# Redesigning a minibinder for a cyclophilin-like domain

The target was a cyclophilin TM1367-like domain-containing protein from Oceanospirillaceae.

Target sequence: MTLLALHFDEVTIRIALRRTPTAHALLKAVPFESTIQTRGAQVLFDCPIRVTPEDKATNIVQPGDIAFWSDGSCLAIAFGKTPTSQGNEIRLSYPCNICGDALDEVTQLKSVKAGTRVRVEFAEG

Starting binder: SEAEFERIARRALTGNMTASELAAAFERLKELAEELDDDDSEARRRRKAILIAVFRKYQRQKEEERRRQQ

Co-folded model of the target and the binder:
């Protein structure tokens, strides 16, 4: 079983990659490090891959969707409402390629602050 | 198919599988969930919850097998 791990200081979120062009590019790019930004109940960080928007790109996500904003080369993980959410939806600012699914509880990300470093790497399955 | 997803999930969650078998079940369930990729957000959420449950059972089984080797 091949997984990635996102290490946010004392929080680790493991993810299962989907079979998409974005997911394949991400797999080839690990390991890498980046710095966290936050916007509402989401964390975002630069990711060193270049892909185009996929046909099913969307700005409406569920907790634990691993979203990639292709124009800004940025991964985003929402765990609650964002500034653009309406009703109970979780709405990102831009359509994103959904490339993976979190296997750990993403509400743990509430404690992650902007400026925290993240390391993305293979995890033991 | 949705029927295949349900069958594999039930066997994984209620059966006696090794860690290796649970890992294989997880990978197959993940493939099926991607193929089912429908607009029904409740169904997608349910399938994700099942994937997480199988993964957690895999982790427990893997730890039990590791302990037996000590």
């Amino acid at each position: 079983m091949t997984l990635l791990a996102l290490h946010f200081d004392e929080v680790t979120i493991r993810i299962a990659l989907r079979r998409t062009p974005t997911a394949h590019a991400l797999l080839k790019a690990v390991p890498f490090e980046s710095t966290i930004q936050t916007r509402g109940a989401q964390v975002l960080f630069d990711c060193p891959i270049r892909v185009t928007p996929e046909d099913k790109a969307t700005n409406i996500v569920q907790p634990g969707d691993i979203a990639f904003w292709s124009d800004g080369s940025c991964l985003a993980i929402a765990f609650g409402k964002t500034p653009t959410s309406q009703g109970n939806e979780i709405r990102l600012s831009y359509p994103c390629n959904i490339c993976g699914d979190a296997l750990d509880e993403v509400t743990q990300l509430k404690s992650v602050k902007a400026g925290t470093r993240v390391r993305v790497e293979f995890a033991e399955g | 198919s949705e029927a295949e997803f349900e069958r594999i999930a039930r066997r994984a969650l209620t059966g006696n599988m090794t860690a290796s078998e649970l890992a294989a079940a997880f990978e197959r369930l993940k493939e099926l969930a991607e193929e089912l990729d429908d607009d029904d957000s409740e169904a997608r959420r349910r399938r994700k919850a099942i994937l997480i449950a199988v993964f957690r059972k895999y982790q427990r089984q893997k730890e039990e097998e590791r302990r037996r080797q000590q």

All structures and changes in binding were computed predictions, and none was checked by experiment.

## 1. Arg45→Thr + Lys48→His + Tyr58→His + Lys62→Ser

We begin on the binder's third helix. Arg45 grazed target Gln62, and Lys48 formed salt bridges with target Asp65 and Asp101. Tyr58 lay against target Met1 and, like Lys62, hydrogen-bonded to the backbone of target Gly125.

Predicted affinity decreased sharply, so the starting binder remained the working design. No reliable bound structure emerged. Losing a positive charge between two aspartates was a plausible cause, though any of the four replacements could have contributed.

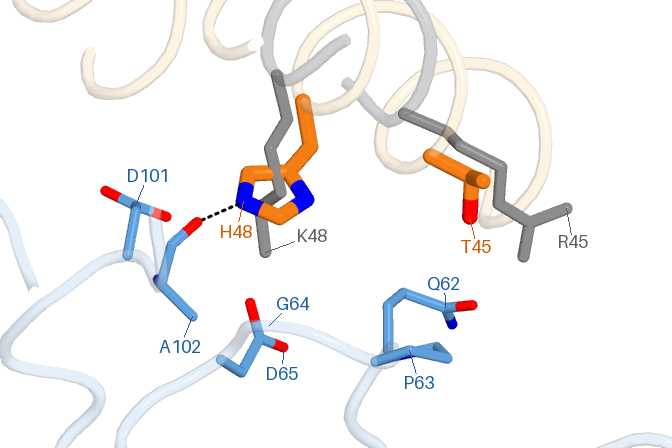
Lys48→His and Arg45→Thr near target Gln62, Asp65 and Asp101, with old side chains gray, new ones orange and target residues blue. These views use one predicted model apiece and draw its polar contacts as dashes; the discussion ignores those that don't recur across predictions.

## 2. Ala23→Glu + Asp40→Ser + Arg56→Asn + Lys62→Arg

Binder Ala23 brushed target Met1, Asp40 and Arg56 had no lasting partners, and Lys62 bonded to the backbone of target Gly125.

This variant was predicted to diminish binding. Glu23 gained a hydrogen bond to the Met1 backbone, but Arg62 hardly reached Gly125. Binder Lys48 also sat near the like charge of target Arg18, which may have added to the cost.

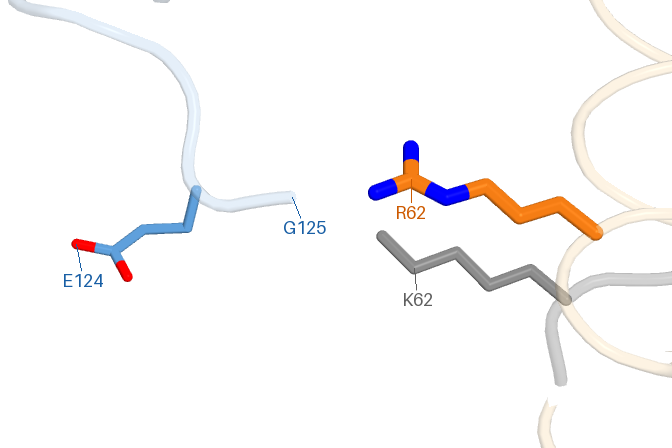
Lys62→Arg beside target Glu124 and Gly125.

## 3. Glu27→Asp

On the binder's second helix, Glu27 rested against target Met1. Aspartate kept the charge with one carbon less.

Predicted affinity was essentially unchanged, and the replacement was not kept. Asp27 still met Met1, suggesting that the extra length mattered little.

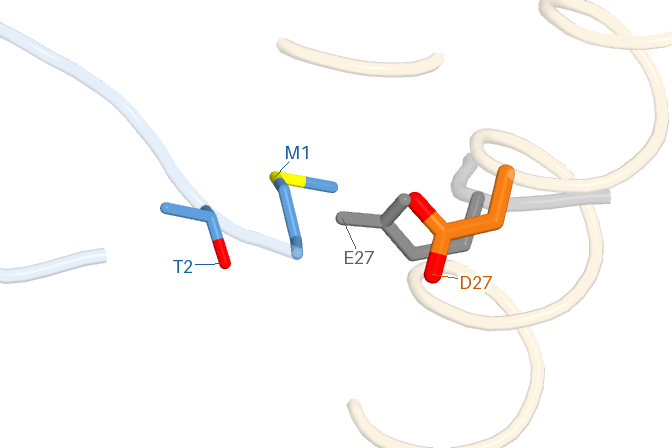
Glu27→Asp beside target Met1 and Thr2.

## 4. Ala23→Met + Glu34→Met

Along the same helix, Ala23 skimmed target Met1, while Glu34 lay against target Arg18 and Arg19 and hydrogen-bonded to the latter's backbone.

The pair was predicted to diminish binding greatly, and the binder could not be placed with confidence. Removing an acid beside two arginines seemed a likely problem, but neither methionine was tried alone.

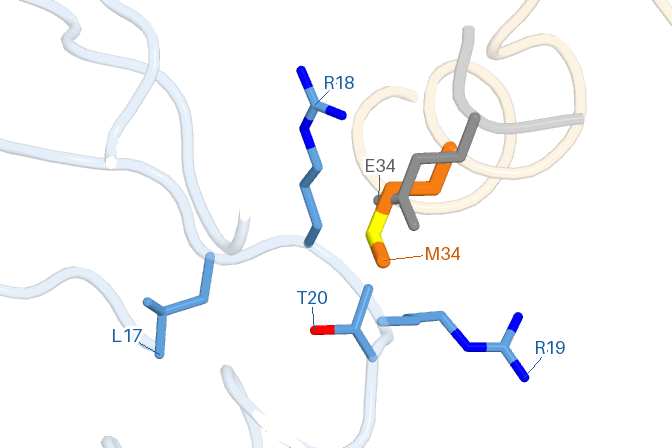
Glu34→Met near target Arg18 and Arg19.

## 5. Phe55→Arg + Lys62→Gln

Phe55, on the third helix, nestled among target Met1, Leu3, Arg14 and Leu103. Binder Lys62 held the backbone of target Gly125.

The result was a large decrease in predicted affinity, with no trustworthy complex to inspect. We can only infer that a positive charge suited this largely hydrophobic patch poorly, especially next to Arg14.

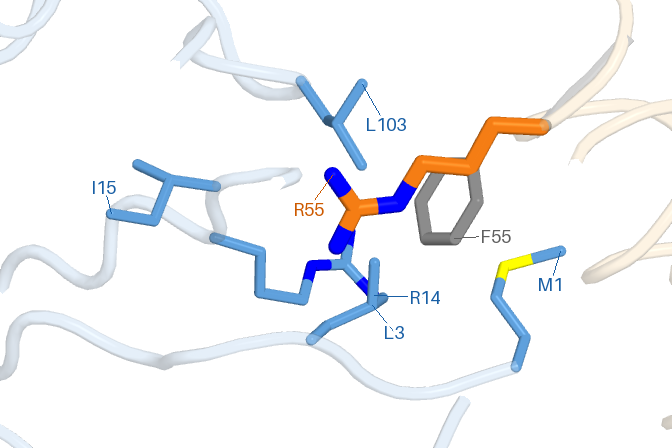
Phe55→Arg, laid onto the earlier design's pose, among target Met1, Leu3, Arg14 and Leu103.

## 6. Gln59→Glu

One turn along from Phe55, binder Gln59 hydrogen-bonded to target Arg14. Glutamate offered nearly the same shape with a negative charge.

Predicted affinity increased, and this variant became the working design. The hydrogen bond had become a salt bridge, so charge pairing was the likely reason. Binder Lys48 also gained a bond to the backbone of target Gly64.

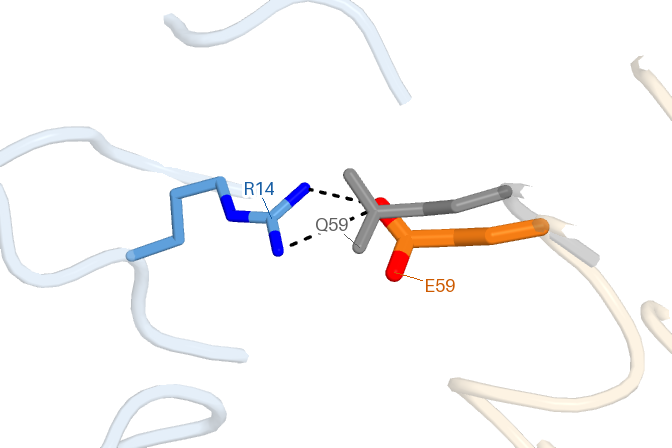
Gln59→Glu beside target Arg14.

## 7. Glu34→Asp

What about a shorter acid at binder position 34? Glu34 leaned on target Arg18 and bonded to the backbone of target Arg19.

The replacement was predicted to diminish binding, so Glu34 stayed. Asp34 made the same contacts, which left the decrease unexplained.

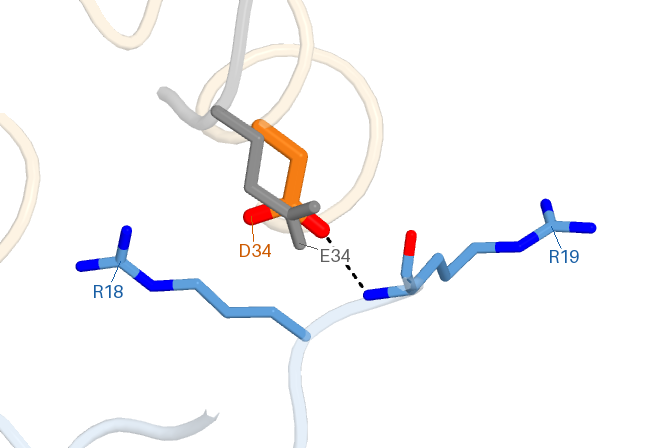
Glu34→Asp beside target Arg18 and Arg19.

## 8. Glu27→Asp

This replacement returned, now alongside Glu59. In the working design, Glu27 only brushed target Met1 and Thr2.

Predicted affinity held about level, and the working design stood. Asp27 settled against Met1 and hydrogen-bonded to its backbone. Notice that an extra bond in a model did not guarantee a gain.

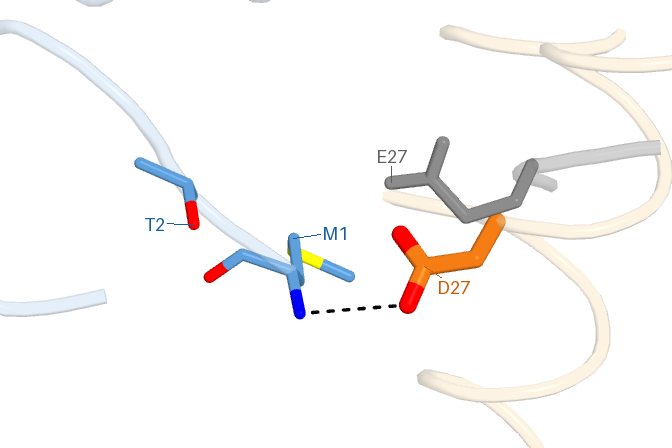
Glu27→Asp with target Met1 and Thr2.

## 9. Ala23→Gly + Glu27→Ala + Arg45→Lys + Tyr58→His

Binder Ala23 and Glu27 lightly touched target Met1, and Arg45 lay on target Gln62. Tyr58 pressed against Met1 and bonded to the backbone of target Gly125.

Predicted affinity decreased steeply. Lys45 still met Gln62, but Gly23 and Ala27 had no steady partners, and His58 merely grazed Met1. Less cover around that methionine probably hurt, and glycine may also have loosened the helix.

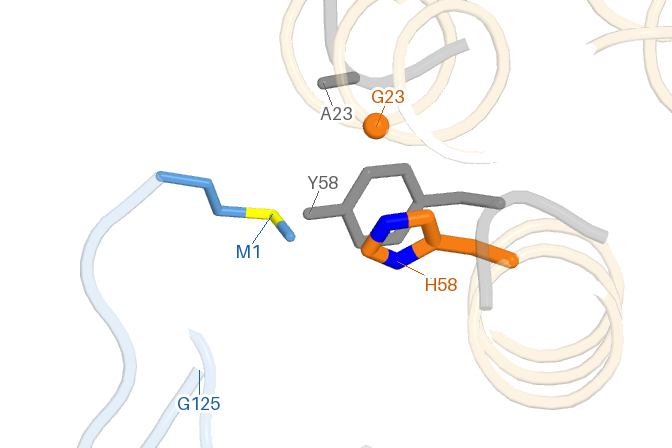
Tyr58→His and Ala23→Gly near target Met1 and Gly125.

## 10. Lys30→Leu + Lys48→Tyr

Here two binder lysines changed. Lys30 hydrogen-bonded to the backbone of target Leu17. Lys48 bridged target Asp65 and Asp101 and bonded to the target backbone at Pro63 and Gly64.

There was little change in predicted affinity, and neither replacement was kept. Leu30 rested on target Ala16, while Tyr48 lay against Gly64 and bonded to the backbone of target Ala102. These contacts may have made up for the salt bridges, which were evidently not indispensable.

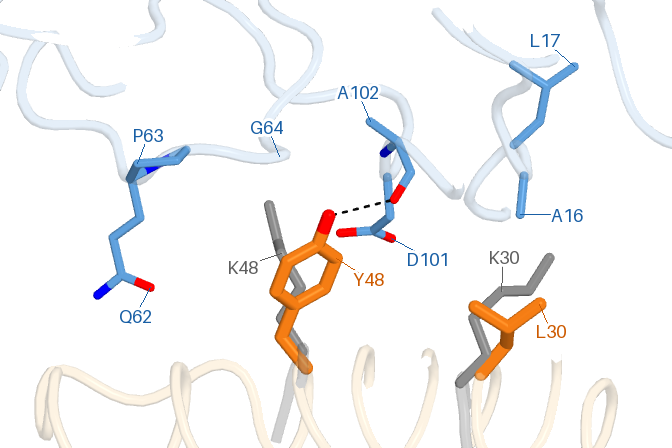
Lys48→Tyr and Lys30→Leu near target Ala16, Gly64, Asp101 and Ala102.

## 11. Lys30→Gln + Glu34→Asp

These binder positions sat one helical turn apart. Lys30 bonded to the target backbone at Leu17, and Glu34 did so at Arg19 while touching target Arg18.

Together the replacements were predicted to boost binding greatly, and both entered the working design. Gln30 lay against Arg18 and hydrogen-bonded to target Asp101 and the backbone of target Ala16. Asp34 formed a salt bridge with Arg18, and its backbone bonded to target Lys56. Binder Arg44 also gained a salt bridge to target Asp65.

Recall that Asp34 alone had decreased predicted affinity. Adding Gln30 reversed that, perhaps by letting the helices settle differently around Arg18.

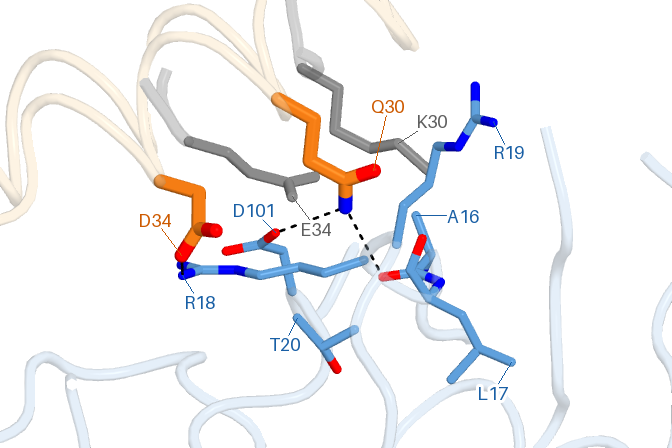
Glu34→Asp and Lys30→Gln near target Ala16, Arg18, Arg19 and Asp101.

## 12. Glu27→Asp + Glu35→Asp + Ser41→Asp + Ile52→Val

Binder Glu27 now touched target Met1 and bonded to its backbone, while the backbone of Glu35 bonded to target Lys56. Ser41 grazed target Gln62, and Ile52 skimmed target Ala102 and Leu103.

Predicted affinity increased, and all four replacements were carried forward. Asp27 and Val52 kept their predecessors' contacts, and Asp35 only brushed Lys56. Asp41 gained a hydrogen bond to Gln62, though this variant could not show whether that mattered.

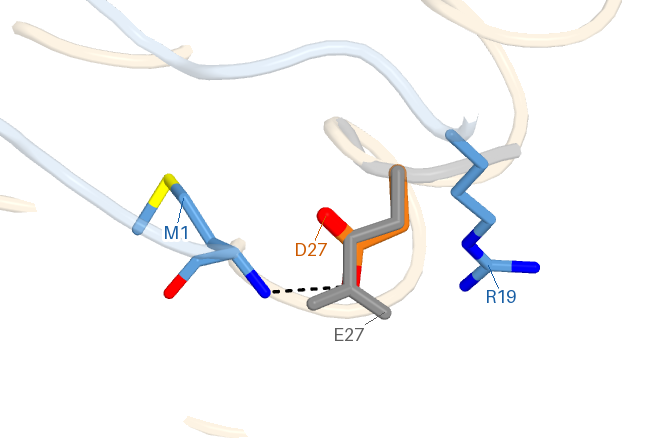
Glu27→Asp with target Met1 and Arg19.

## 13. Asp27→Glu + Gln30→Lys + Asp34→Glu + Lys48→Arg

Binder Asp27 held target Met1, and Gln30 linked target Ala16, Arg18 and Asp101. Asp34 paired with Arg18, and Lys48 with target Asp65 and Asp101.

This combination was predicted to diminish binding severely. Arg48 kept both salt bridges, but Glu27 scarcely met Met1, Lys30 bonded only to the backbone of target Leu17, and Glu34 paired with target Arg19 instead. Undoing the network around Arg18 was the likely cost.

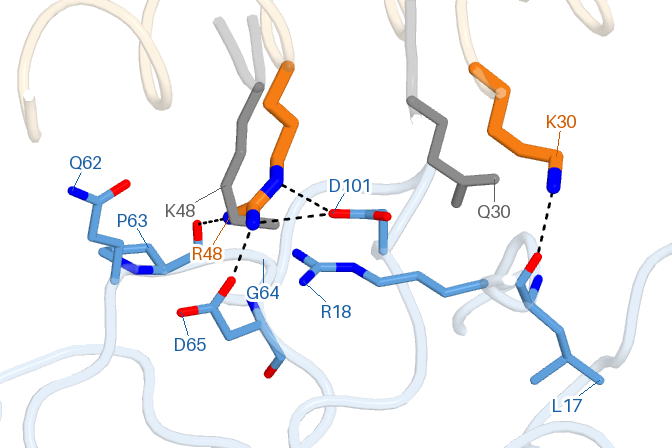
Lys48→Arg and Gln30→Lys near target Leu17, Arg18, Asp65 and Asp101.

## 14. Asp41→Ser

Early in the binder's third helix, Asp41 touched and hydrogen-bonded to target Gln62. This variant restored the original serine.

Predicted affinity hardly moved, and the working design kept Asp41. Ser41 made only glancing contact with Gln62, so that hydrogen bond probably did not account for the gain in variant 12.

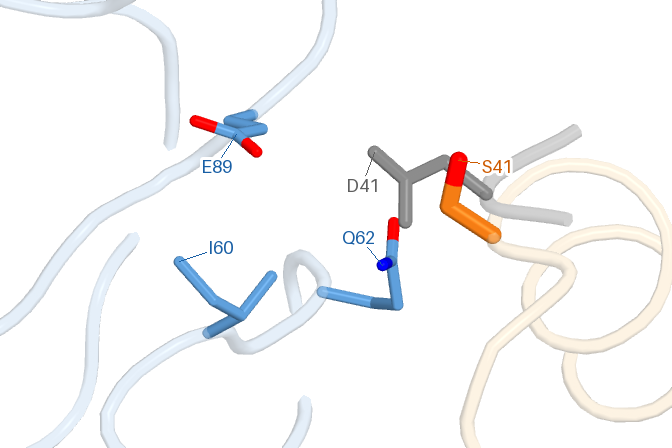
Asp41→Ser near target Ile60, Gln62 and Glu89.

## 15. Asp27→Glu + Gln30→Lys + Lys48→Arg + Phe55→Tyr

Binder Asp27 bonded to target Met1, Gln30 to target Ala16 and Asp101, and Lys48 to target Asp65 and Asp101. Phe55 occupied the hydrophobic patch beside target Arg14.

A large decrease in predicted affinity followed. Tyr55 kept the ring's contacts and added a hydrogen bond to Arg14. However, Lys30 again turned to target Leu17, and binder Asp34, though unchanged, switched its salt bridge from target Arg18 to Arg19. This pointed to the same disrupted network, without separating Lys30 from the other replacements.

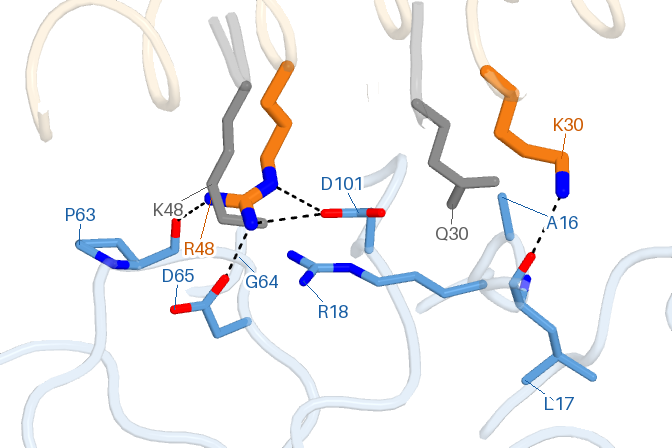
Lys48→Arg and Gln30→Lys among target Ala16, Leu17, Arg18, Asp65 and Asp101.

## 16. Asp41→Thr + Val52→Tyr + Arg56→Asn + Glu59→Lys

On the third helix, Asp41 bonded to target Gln62, and Val52 grazed target Ala102 and Leu103. Arg56 bonded to the Leu103 backbone near target Arg14, the salt-bridge partner of Glu59.

Predicted affinity decreased. Tyr52 rested on Leu103, but Thr41 lost its hydrogen bond, Asn56 had no steady contact, and Lys59 faced Arg14 with a like charge. That charge reversal was a natural suspect, given variant 6.

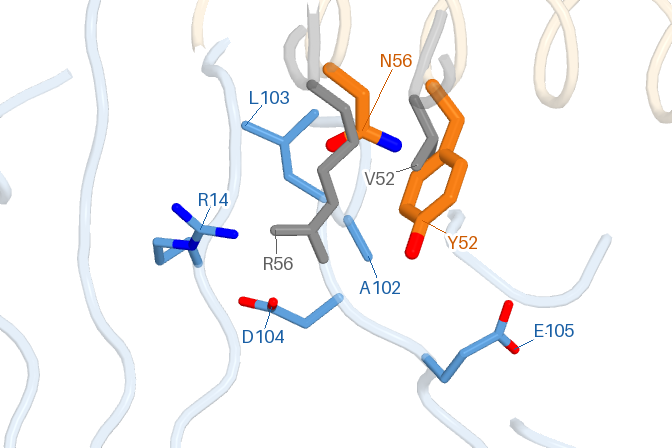
Val52→Tyr and Arg56→Asn near target Arg14, Ala102 and Leu103.

## 17. Phe26→Ile + Arg44→Lys + Phe55→Ile + Glu59→Gln

Both binder phenylalanines lay against target Met1 and Leu103, with Phe26 also reaching target Ala16, and Phe55 target Leu3 and Arg14. Binder Arg44 paired with target Asp65, and Glu59 with Arg14.

The variant was predicted to diminish binding markedly. Ile26 reached only Met1, Ile55 left Leu3 and Arg14 for target Asp101, and both salt bridges vanished. Poorer packing and lost charge pairs probably shared the blame.

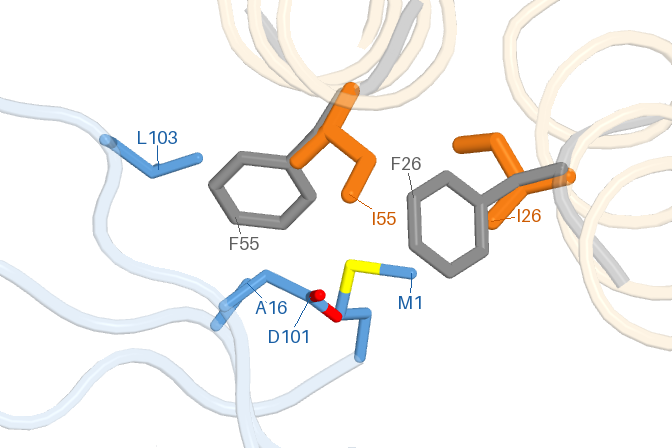
Phe55→Ile and Phe26→Ile near target Met1, Ala16, Asp101 and Leu103, with the old binder laid onto the new pose.

## 18. Asp41→Leu + Phe55→Leu

Binder Asp41 hydrogen-bonded to target Gln62, while Phe55 spanned target Met1, Leu3, Arg14 and Leu103.

With the two leucines, predicted affinity decreased sharply. Leu41 met target Glu89, Leu55 reached only Met1 and Leu103, and binder Phe26 lost Leu103. Since position 41 had tolerated serine, the missing ring seemed the likelier cause, although Leu41 could not be cleared.

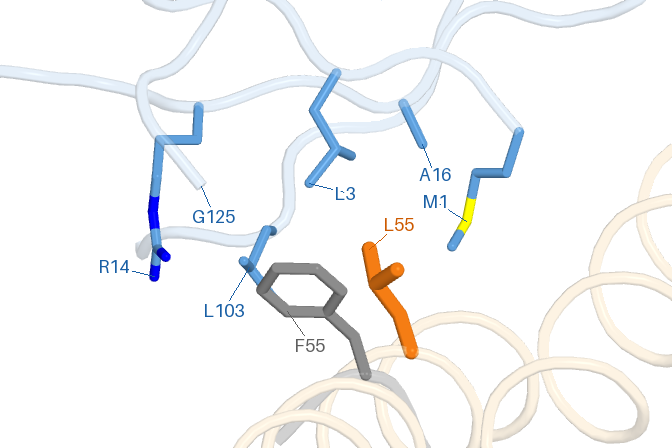
Phe55→Leu among target Met1, Leu3, Arg14 and Leu103.

## 19. Gln30→Lys + Ala33→Lys + Asp41→Ser + Lys62→Arg

Binder Gln30 joined target Ala16, Arg18 and Asp101, while Ala33 had no regular partner. Asp41 bonded to target Gln62, and binder Lys62 rested on target Gly125.

These replacements were predicted to diminish binding greatly. Lys33 gained a salt bridge to Asp101 and Arg62 a bond to the Gly125 backbone, but Lys30 fell back to target Leu17. Losing Gln30 was the common thread with variants 13 and 15, and so a likely cause.

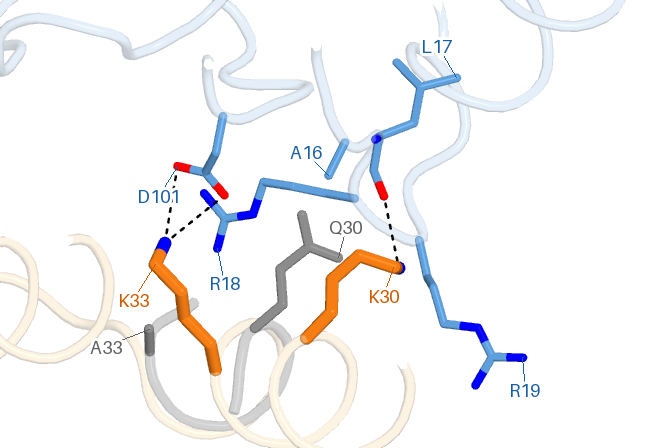
Gln30→Lys and Ala33→Lys near target Ala16, Leu17, Arg18 and Asp101.

## What this target wants from a binder

The best design overall was variant 12, with predicted affinity far above the start. It carried Glu27→Asp + Lys30→Gln + Glu34→Asp + Glu35→Asp + Ser41→Asp + Ile52→Val + Gln59→Glu, and its interface was modelled with confidence.

Final binder: SEAEFERIARRALTGNMTASELAAAFDRLQELADDLDDDDDEARRRRKAILVAVFRKYERQKEEERRRQQ

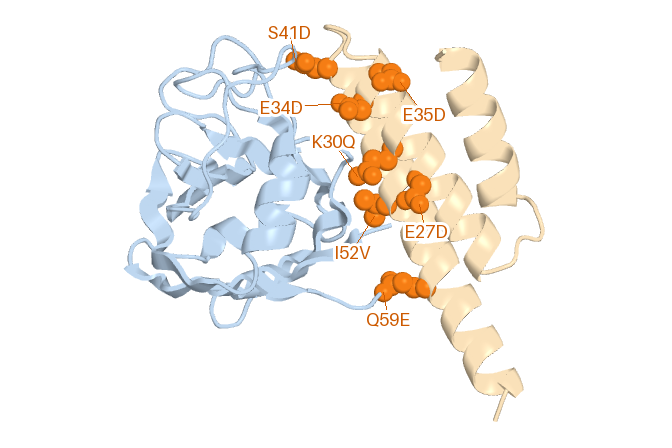
The final complex, with the target pale blue, the binder pale orange and side chains that differ from the start as orange spheres.

So what should we take away? First, the predictions favored aromatic rings at binder positions 26 and 55, covering target Met1, Leu3, Ala16 and Leu103, with binder Tyr58 and either acid at 27 flanking Met1.

Second, they favored glutamine at binder position 30 together with aspartate at 34, engaging target Ala16, Arg18 and Asp101. That aspartate was unfavorable when introduced alone.

Third, they favored an acid at binder position 59, opposite target Arg14. Binder Arg44 paired with target Asp65, and Lys48 with both Asp65 and Asp101, although tyrosine at 48 was tolerated alongside Leu30 in an earlier design. Position 41 accepted serine or aspartate.

The predictions argued against restoring lysine at 30, placing a positive charge at 55 or 59, and trading the phenylalanines for smaller aliphatic side chains. Those warnings remained inferences, because each came from variants with several replacements.